Client: The target is a galectin-1-like protein from Dromiciops gliroides: MPMKTVFQKLNLQPGEHMKILGDIPPDAKHFRFCLGKDEINFALHFNPRFNAYGDTKLIICTSREDAICFKSQKETHFPFVPGSRVEVGIIFEGSHFTMRLPDGFQFTYPNYLNFNKIDFFGIGGDFNLKMLDFE

The starting nanobody, numbered sequentially, is: EVQLVESGGGLVQPGGSLRLSCAASGGTSGNLGLGWFRQAPGKEREFVAAIFSKRGVEAYADSVKGRFTISADNSKNTAYLQMNSLKPEDTAVYYCAKMNFKSLYDWGQGTLVTVSS

Folding the sequences together gives this model.
Amino acid sequence: MPMKTVFQKLNLQPGEHMKILGDIPPDAKHFRFCLGKDEINFALHFNPRFNAYGDTKLIICTSREDAICFKSQKETHFPFVPGSRVEVGIIFEGSHFTMRLPDGFQFTYPNYLNFNKIDFFGIGGDFNLKMLDFE
Amino acid sequence: EVQLVESGGGLVQPGGSLRLSCAASGGTSGNLGLGWFRQAPGKEREFVAAIFSKRGVEAYADSVKGRFTISADNSKNTAYLQMNSLKPEDTAVYYCAKMNFKSLYDWGQGTLVTVSS
């Protein structure tokens, strides 16, 4: 499934923070933020699922190497509401990513591919980008 | 306070080209990023393209990739959107924005692009 928006040559370094603001459509099924090297190599595939792939209100994080997903992690805290505008923070810490959810809840996902920078950021699914900022 | 002035809109036939300009002025230099959004009648404002000049990063919505090119002149705090191969579905009011949270909801008046035969 193609990405709605792609940022390349991002050169995101350890310690840098992305703040992402967007609108979730009222009929949203899922959306994804993909961070990594390119379109088939993601250190982080952050995938909130409202109702998709047999999951209901569940966040799935995976890694992807040469288009093959692995190291799935589930997060059941799901503060995303269809039809709302949400802010998500993603901090590339180097060894891991820290996700800041709209209600302030945080969790981490390891950088299993050990990328030393993030050059690719893709947005897909049911998420309409409204603002992006780098802290 | 940052003021953004969009220009370059107009009426064009399908397949034609237009270049939009977004000039930023005021207290903030153009060192963060500038973006283009558009709003068609009866639709929500949607992301089109962004440039973060200091990082050397450009991004495009899938619907315009390959047809639109964003660029910047940092000395003038101005971003440009070159729109080629225009289609009727590109008809919208185009808005420029600073890509940071301080400028959230501080949109200009926009510039109308109409693509029709």
């Amino acid at each position: 499934m193609p990405m709605k928006t792609v940022f390349q040559k991002l050169n995101l370094q350890p310690g840098e923070h992305m703040k992402i603001l967007g609108d979730i459509p009222p009929d949203a099924k899922h959306f994804r933020f993909c961070l990594g090297k390119d379109e088939i190599n993601f250190a982080l595939h952050f995938n909130p699922r409202f109702n998709a792939y047999g999951d209901t209100k569940l966040i799935i994080c995976t890694s992807r190497e040469d288009a093959i997903c692995f190291k799935s992690q589930k997060e059941t805290h799901f503060p995303f509401v269809p039809g709302s505008r949400v802010e998500v923070g993603i901090i590339f810490e180097g060894s891991h990513f820290t996700m800041r959810l709209p209600d302030g809840f945080q969790f981490t996902y390891p950088n299993y591919l050990n990328f030393n920078k993030i050059d690719f950021f893709g947005i897909g699914g049911d998420f309409n980008l409204k603002m992006l900022d780098f802290e | 306070e940052v003021q953004l002035v969009e220009s370059g809109g107009g009426l064009v036939q399908p397949g034609g080209s237009l270049r939009l300009s977004c000039a930023a002025s005021g207290g903030t230099s153009g060192n963060l990023g500038l973006g283009w959004f558009r709003q068609a009648p009866g639709k929500e404002r949607e992301f089109v393209a962004a440039i973060f000049s200091k990082r050397g990063v450009e991004a495009y919505a899938d619907s315009v990739k390959g047809r639109f090119t964003i660029s910047a002149d940092n000395s003038k705090n101005t971003a440009y959107l070159q729109m080629n191969s225009l289609k009727p579905e590109d008809t919208a009011v185009y808005y420029c924005a600073k890509m940071n949270f301080k400028s959230l909801y501080d949109w200009g008046q926009g510039t109308l692009v109409t693509v029709s035969s």

Consultant: All structures and outcomes here come from computer predictions, with nothing measured experimentally.

Client: What do E58T and F101R do? In CDR2, E58 grazes target V6, F7 and Q8; in CDR3, F101 contacts target K19, L21, E87, M131 and D133.

Consultant: The modelled interface improves greatly, making this the current lead. T58 and R101 touch the target only lightly, and binder L104 leaves target L21, but binder M99 gains a backbone hydrogen bond with target L132. Better backbone pairing may outweigh the lost packing, though neither substitution is isolated.

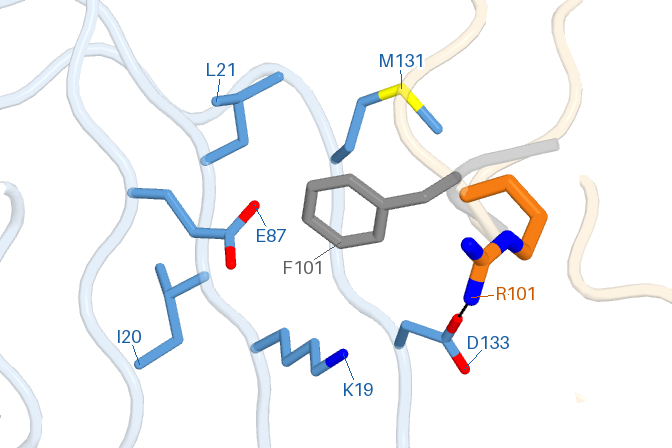
F101R near target K19, L21, E87, M131 and D133, with the old side chain gray, the new orange and target residues blue. These views use one predicted model apiece and draw its polar contacts as dashes; the discussion ignores those that don't recur across predictions.

Client: And R55L, R101G and K102R? In CDR2, R55 forms a salt bridge with target E16, hydrogen-bonds to L10's backbone and packs against F134. R101 and K102 brush target M131.

Consultant: That is computed to be unfavorable. L55 keeps only the F134 packing, and R102 approaches the similarly charged target K19. Both could contribute.

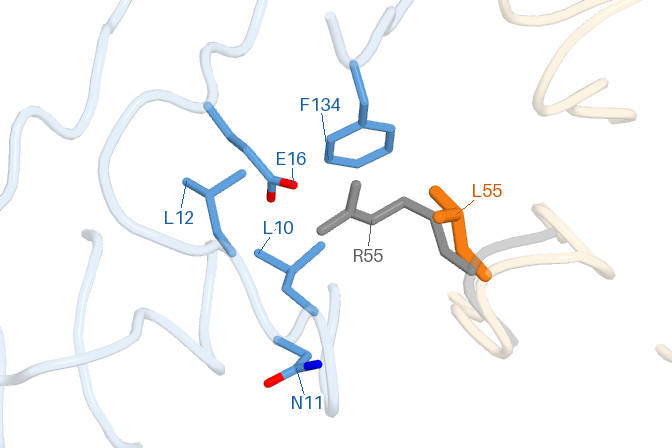
R55L beside target L10, E16 and F134.

Client: What about N100T with K102R? In CDR3, N100 rests against target D133.

Consultant: A predicted loss. T100 only skims the target and R102 finds no steady partner. Weaker packing may be responsible, despite a new salt bridge from binder R101 to target E87.

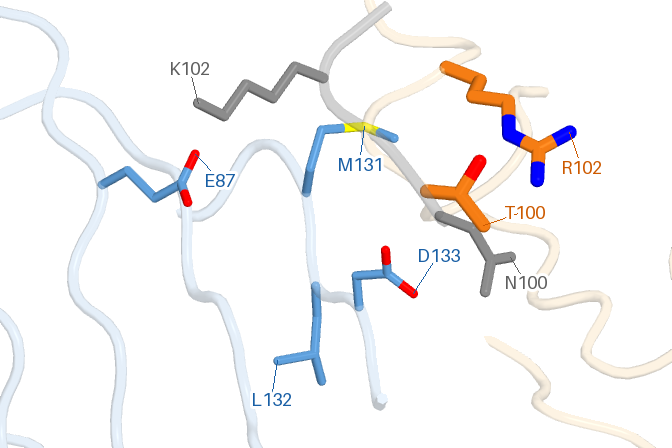
N100T and K102R with target E87, M131 and D133.

Client: How about A59L and S103D? A59 in CDR2 meets target F7, while S103 in CDR3 has no lasting contact.

Consultant: The modelled interface deteriorates sharply, leaving no reliable binding arrangement. Leucine may crowd F7, but the added negative charge could also matter.

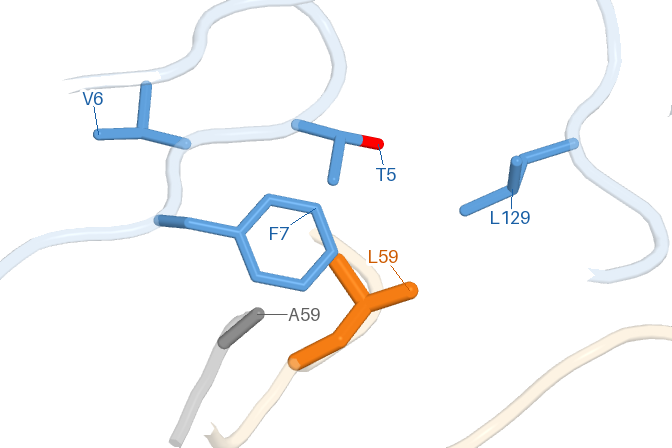
A59L near target T5, V6 and F7.

Client: Next, V57W and M99L? V57 in CDR2 touches target L10; M99 lies against target M131 and pairs with L132's backbone.

Consultant: A large predicted loss, with the nanobody's placement uncertain. Tryptophan may be too bulky here, although its effect cannot be separated from leucine's.

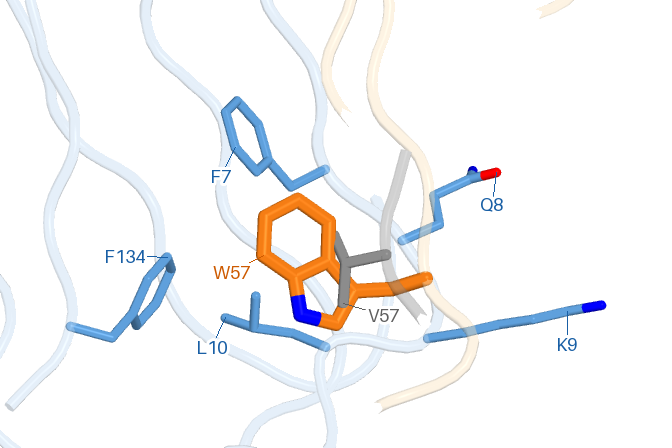
V57W beside target F7, K9 and L10.

Client: What of A59Q and N100L, changing the contacts with target F7 and D133?

Consultant: Strongly unfavorable in the prediction, with no dependable complex. Both variants enlarging A59 fare badly, suggesting limited room, though each carries another substitution.

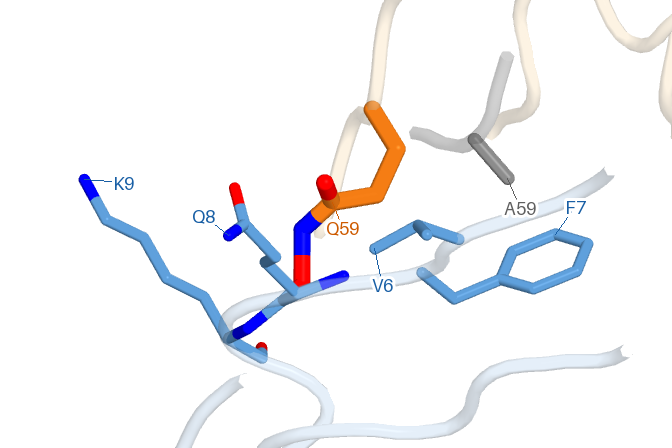
A59Q near target V6, F7 and Q8.

Client: And F52W with R55W? F52 in CDR2 nestles against target F7, L132 and F134, and R55 reaches target L10, E16 and F134.

Consultant: The modelled interface deteriorates greatly and has no clear geometry. Two tryptophans may overfill this patch, and neither supplies arginine's charge.

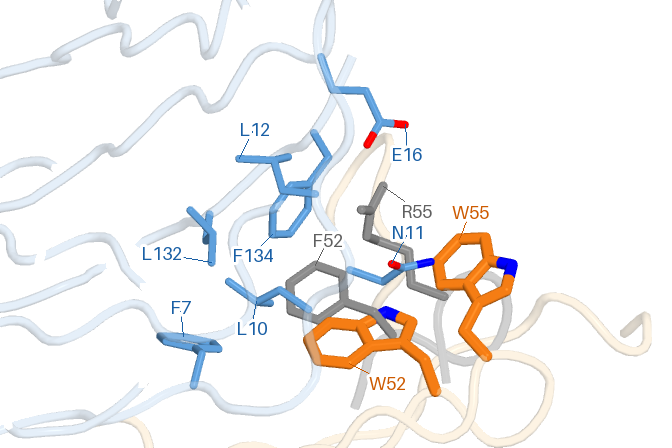
F52W and R55W among target F7, E16, L132 and F134.

Client: What happens with F52N and V57L, at that hydrophobic patch and target L10?

Consultant: A large loss is predicted, without a trustworthy placement. Small, polar asparagine is probably a poor substitute for the ring, and leucine may also fit badly.

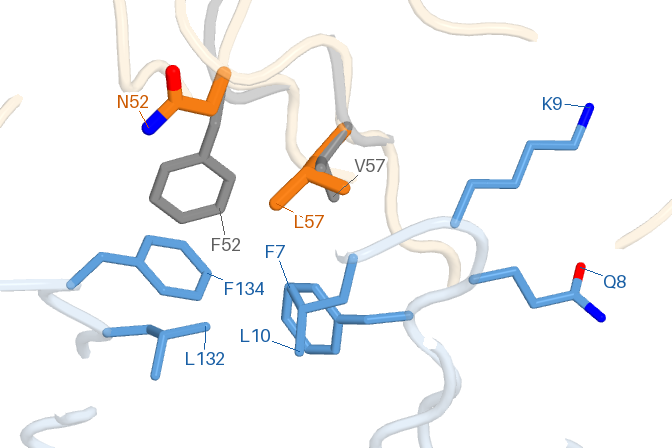
V57L and F52N, overlaid on the earlier design's pose, with target F7, L10, L132 and F134.

Client: How do M99L, R101E and K102R fare? All three original residues touch target M131, the last two lightly.

Consultant: They are computed to be unfavorable. L99 keeps the backbone bond, but it and binder L104 no longer pack against M131, and E101 only grazes it. R102 contacts M131 and bridges to target E87, yet sits near positive K19. Lost hydrophobic packing may outweigh those additions.

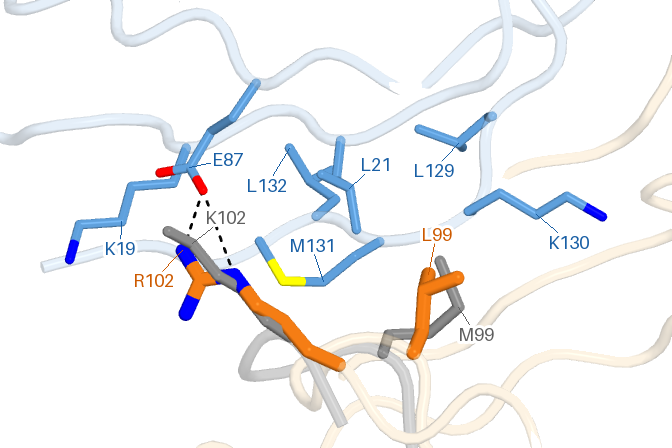
M99L and K102R near target K19, E87, M131 and L132.

Client: And R55M with M99A, replacing the partners of target E16 and M131?

Consultant: The predicted loss is large, and no convincing complex emerges. Methionine cannot form a salt bridge and alanine has little reach, so two anchors probably weaken together.

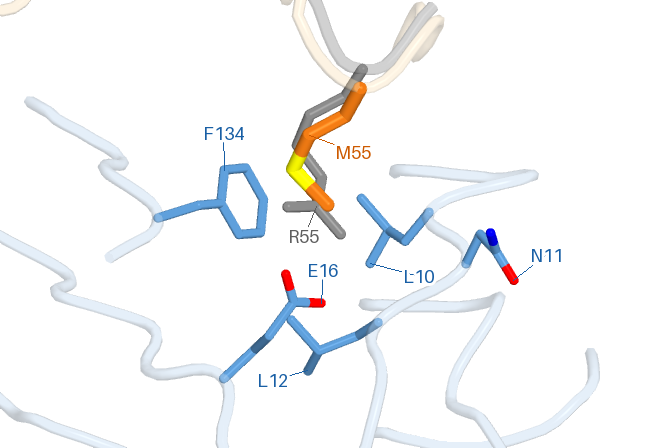
R55M beside target L10, E16 and F134.

Client: What about V57T, N100T and K102R? The old residues touch target L10, D133 and, faintly, M131, respectively.

Consultant: A large predicted gain, and this becomes the current lead. T57 packs against target F7, K9 and L10 and hydrogen-bonds to K9's backbone. Binder T58 pairs with target Q8's backbone, R101 bridges to target E87 and L104 regains target L21, although M99 loses its backbone bond. T100 and R102 contribute little contact.

Those two substitutions alone were unfavorable, so V57T makes the difference. Threonine keeps valine's size and branching while adding a hydroxyl, which probably suits the exposed backbone here.

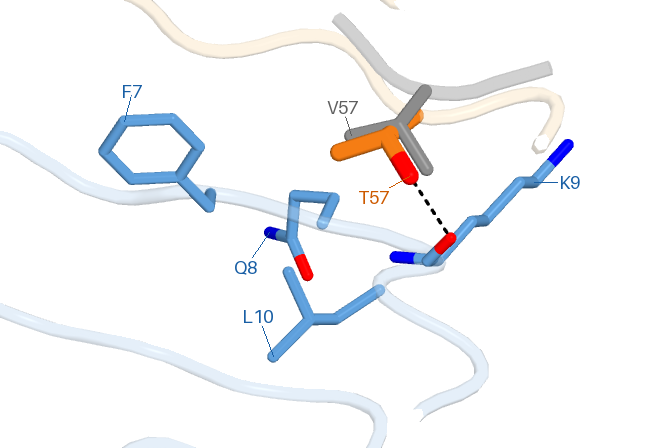
V57T with target F7, Q8, K9 and L10.

Client: Next, F52L, T58I and T100V? F52 covers target F7, L132 and F134, T58 pairs with target Q8, and T100 brushes target M131 and D133.

Consultant: The modelled interface deteriorates. I58 and V100 keep similar contacts, but L52 packs only against F134, and binder M99 leaves M131. Thinner packing is the likely cost, despite a new salt bridge between binder K65 and target E39.

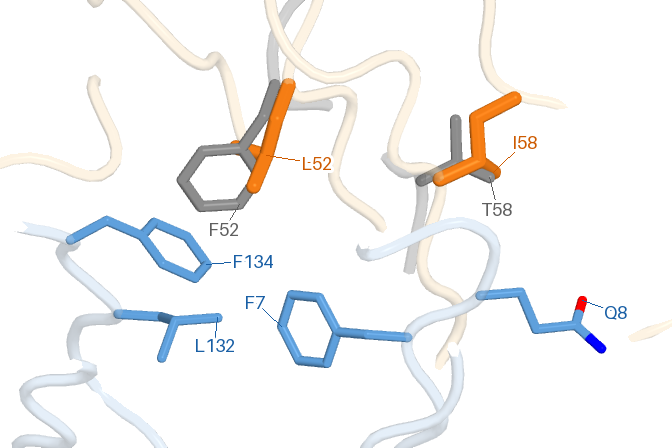
F52L and T58I near target F7, Q8, L132 and F134.

Client: And F52M, R55I and L104V? F52 and R55 flank target F134, R55 also bonds to target L10, N11 and E16, and L104 in CDR3 contacts target L21 and M131.

Consultant: That is computed to be strongly unfavorable, with placement unresolved. Removing a ring, a charge and some reach plausibly weakens several contacts at once.

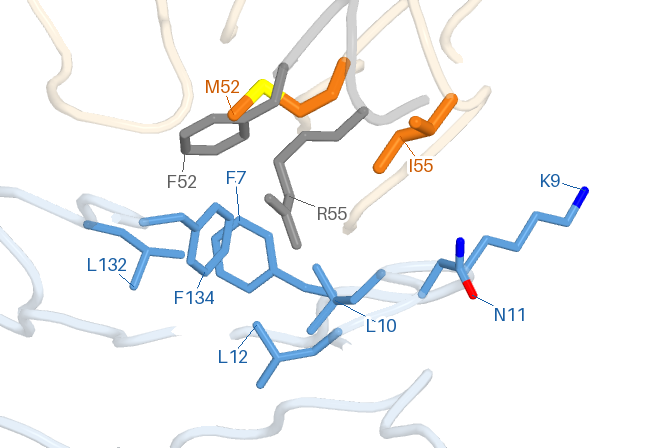
R55I and F52M among target F7, L10, N11 and F134.

Client: What of G33N and T100V? G33 in CDR1 has no steady partner, and T100 skims target M131 and D133.

Consultant: The modelled interface improves, so both pass into the current lead. V100 packs against D133, and binder R101 exchanges its salt bridge with target E87 for one with D133. Binder M99 recovers its bond to target L132, L104 reaches target R85, and R102 bonds to target K130's backbone as binder R45 lets go.

CDR3 may settle better, but N33 makes no steady contact and T100V also appeared in a losing variant, so credit is uncertain.

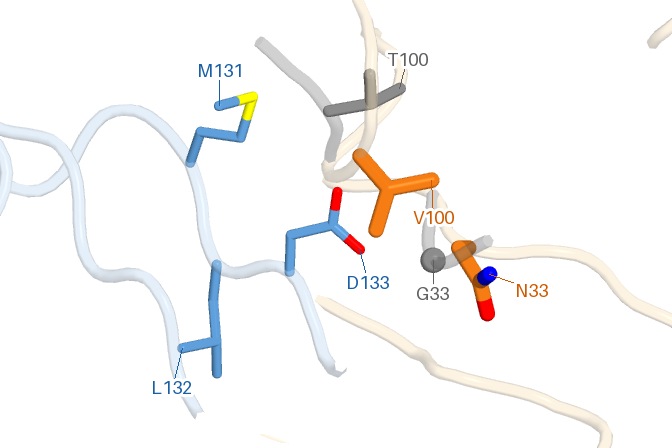
T100V and G33N, with target M131, L132 and D133.

Client: How about R55N and R101K? These arginines form salt bridges with target E16 and D133, respectively.

Consultant: A large predicted loss, without a well-defined complex. Asparagine is short and neutral, while lysine keeps the charge but offers fewer hydrogen bonds, so both links may suffer.

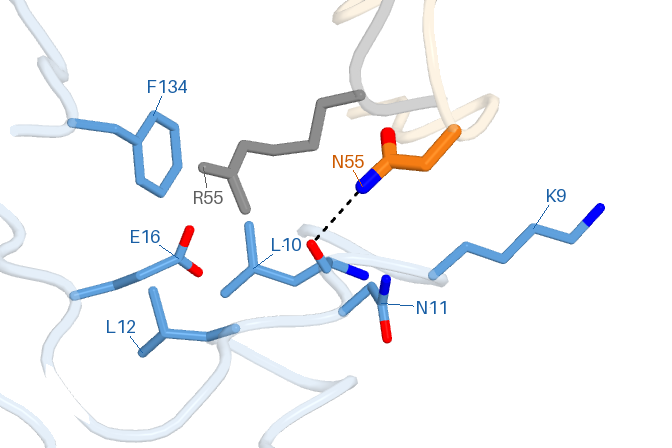
R55N near target L10, E16 and F134.

Client: And M99Q with R101Y? M99 holds target M131 and L132, and R101 pairs with target D133.

Consultant: The modelled interface deteriorates severely. Q99 makes only glancing contacts and Y101 none that persist. Binder V100, R102 and L104 also lose contacts, suggesting that CDR3 loosens as a whole, although binder R45 regains target K130.

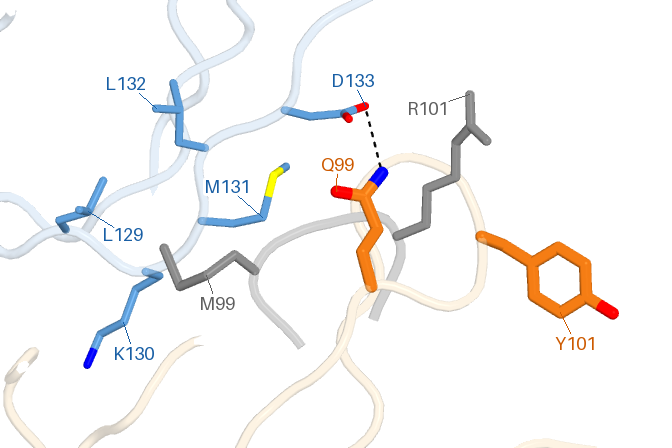
R101Y and M99Q beside target M131, L132 and D133.

Client: What do F52L and R102Q do? F52 contacts target F7, L132 and F134, and R102 bonds to target K130's backbone.

Consultant: They are computed to be strongly unfavorable. L52 loses L132 and Q102 has no steady partner. Binder T57 loses its F7 and K9 contacts, bonding to target Q8 instead. Binder R45 regains K130, but binder E44 approaches the similarly charged target D23. Both loops probably shift.

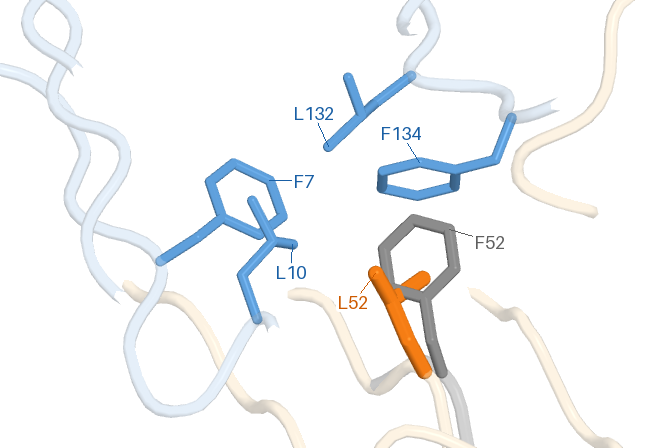
F52L with target F7, L132 and F134.

Client: Which design comes out best, and what does this target want?

Consultant: The current lead, carrying G33N, V57T, E58T, N100V, F101R and K102R, is a large predicted gain over the start, with a confidently modelled interface: EVQLVESGGGLVQPGGSLRLSCAASGGTSGNLNLGWFRQAPGKEREFVAAIFSKRGTTAYADSVKGRFTISADNSKNTAYLQMNSLKPEDTAVYYCAKMVRRSLYDWGQGTLVTVSS

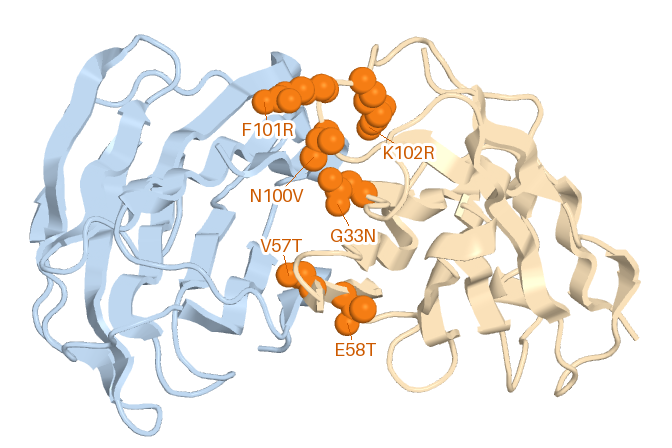
The final complex, target pale blue and binder pale orange, with side chains that differ from the start as orange spheres.

Consultant: The predictions favor backbone pairing along the target's strand edges: binder T58, Y60 and D62 with target Q8, V6 and K4, and binder M99 with target L132. Binder framework residues F37 and F47 add packing against target K130, T5 and L129.

In CDR2, they favor phenylalanine at 52 for the target's hydrophobic patch, arginine at 55 for target E16, small alanine at 59 and, most clearly, threonine at 57 for target K9's backbone. In CDR3, they favor methionine at 99 against target M131, valine at 100 and arginine at 101 against D133, arginine at 102 for K130's backbone, and leucine at 104 against L21 and R85.

They disfavor added bulk at 57 or 59 and replacing F52, R55 or M99, though these warnings all come from combined substitutions.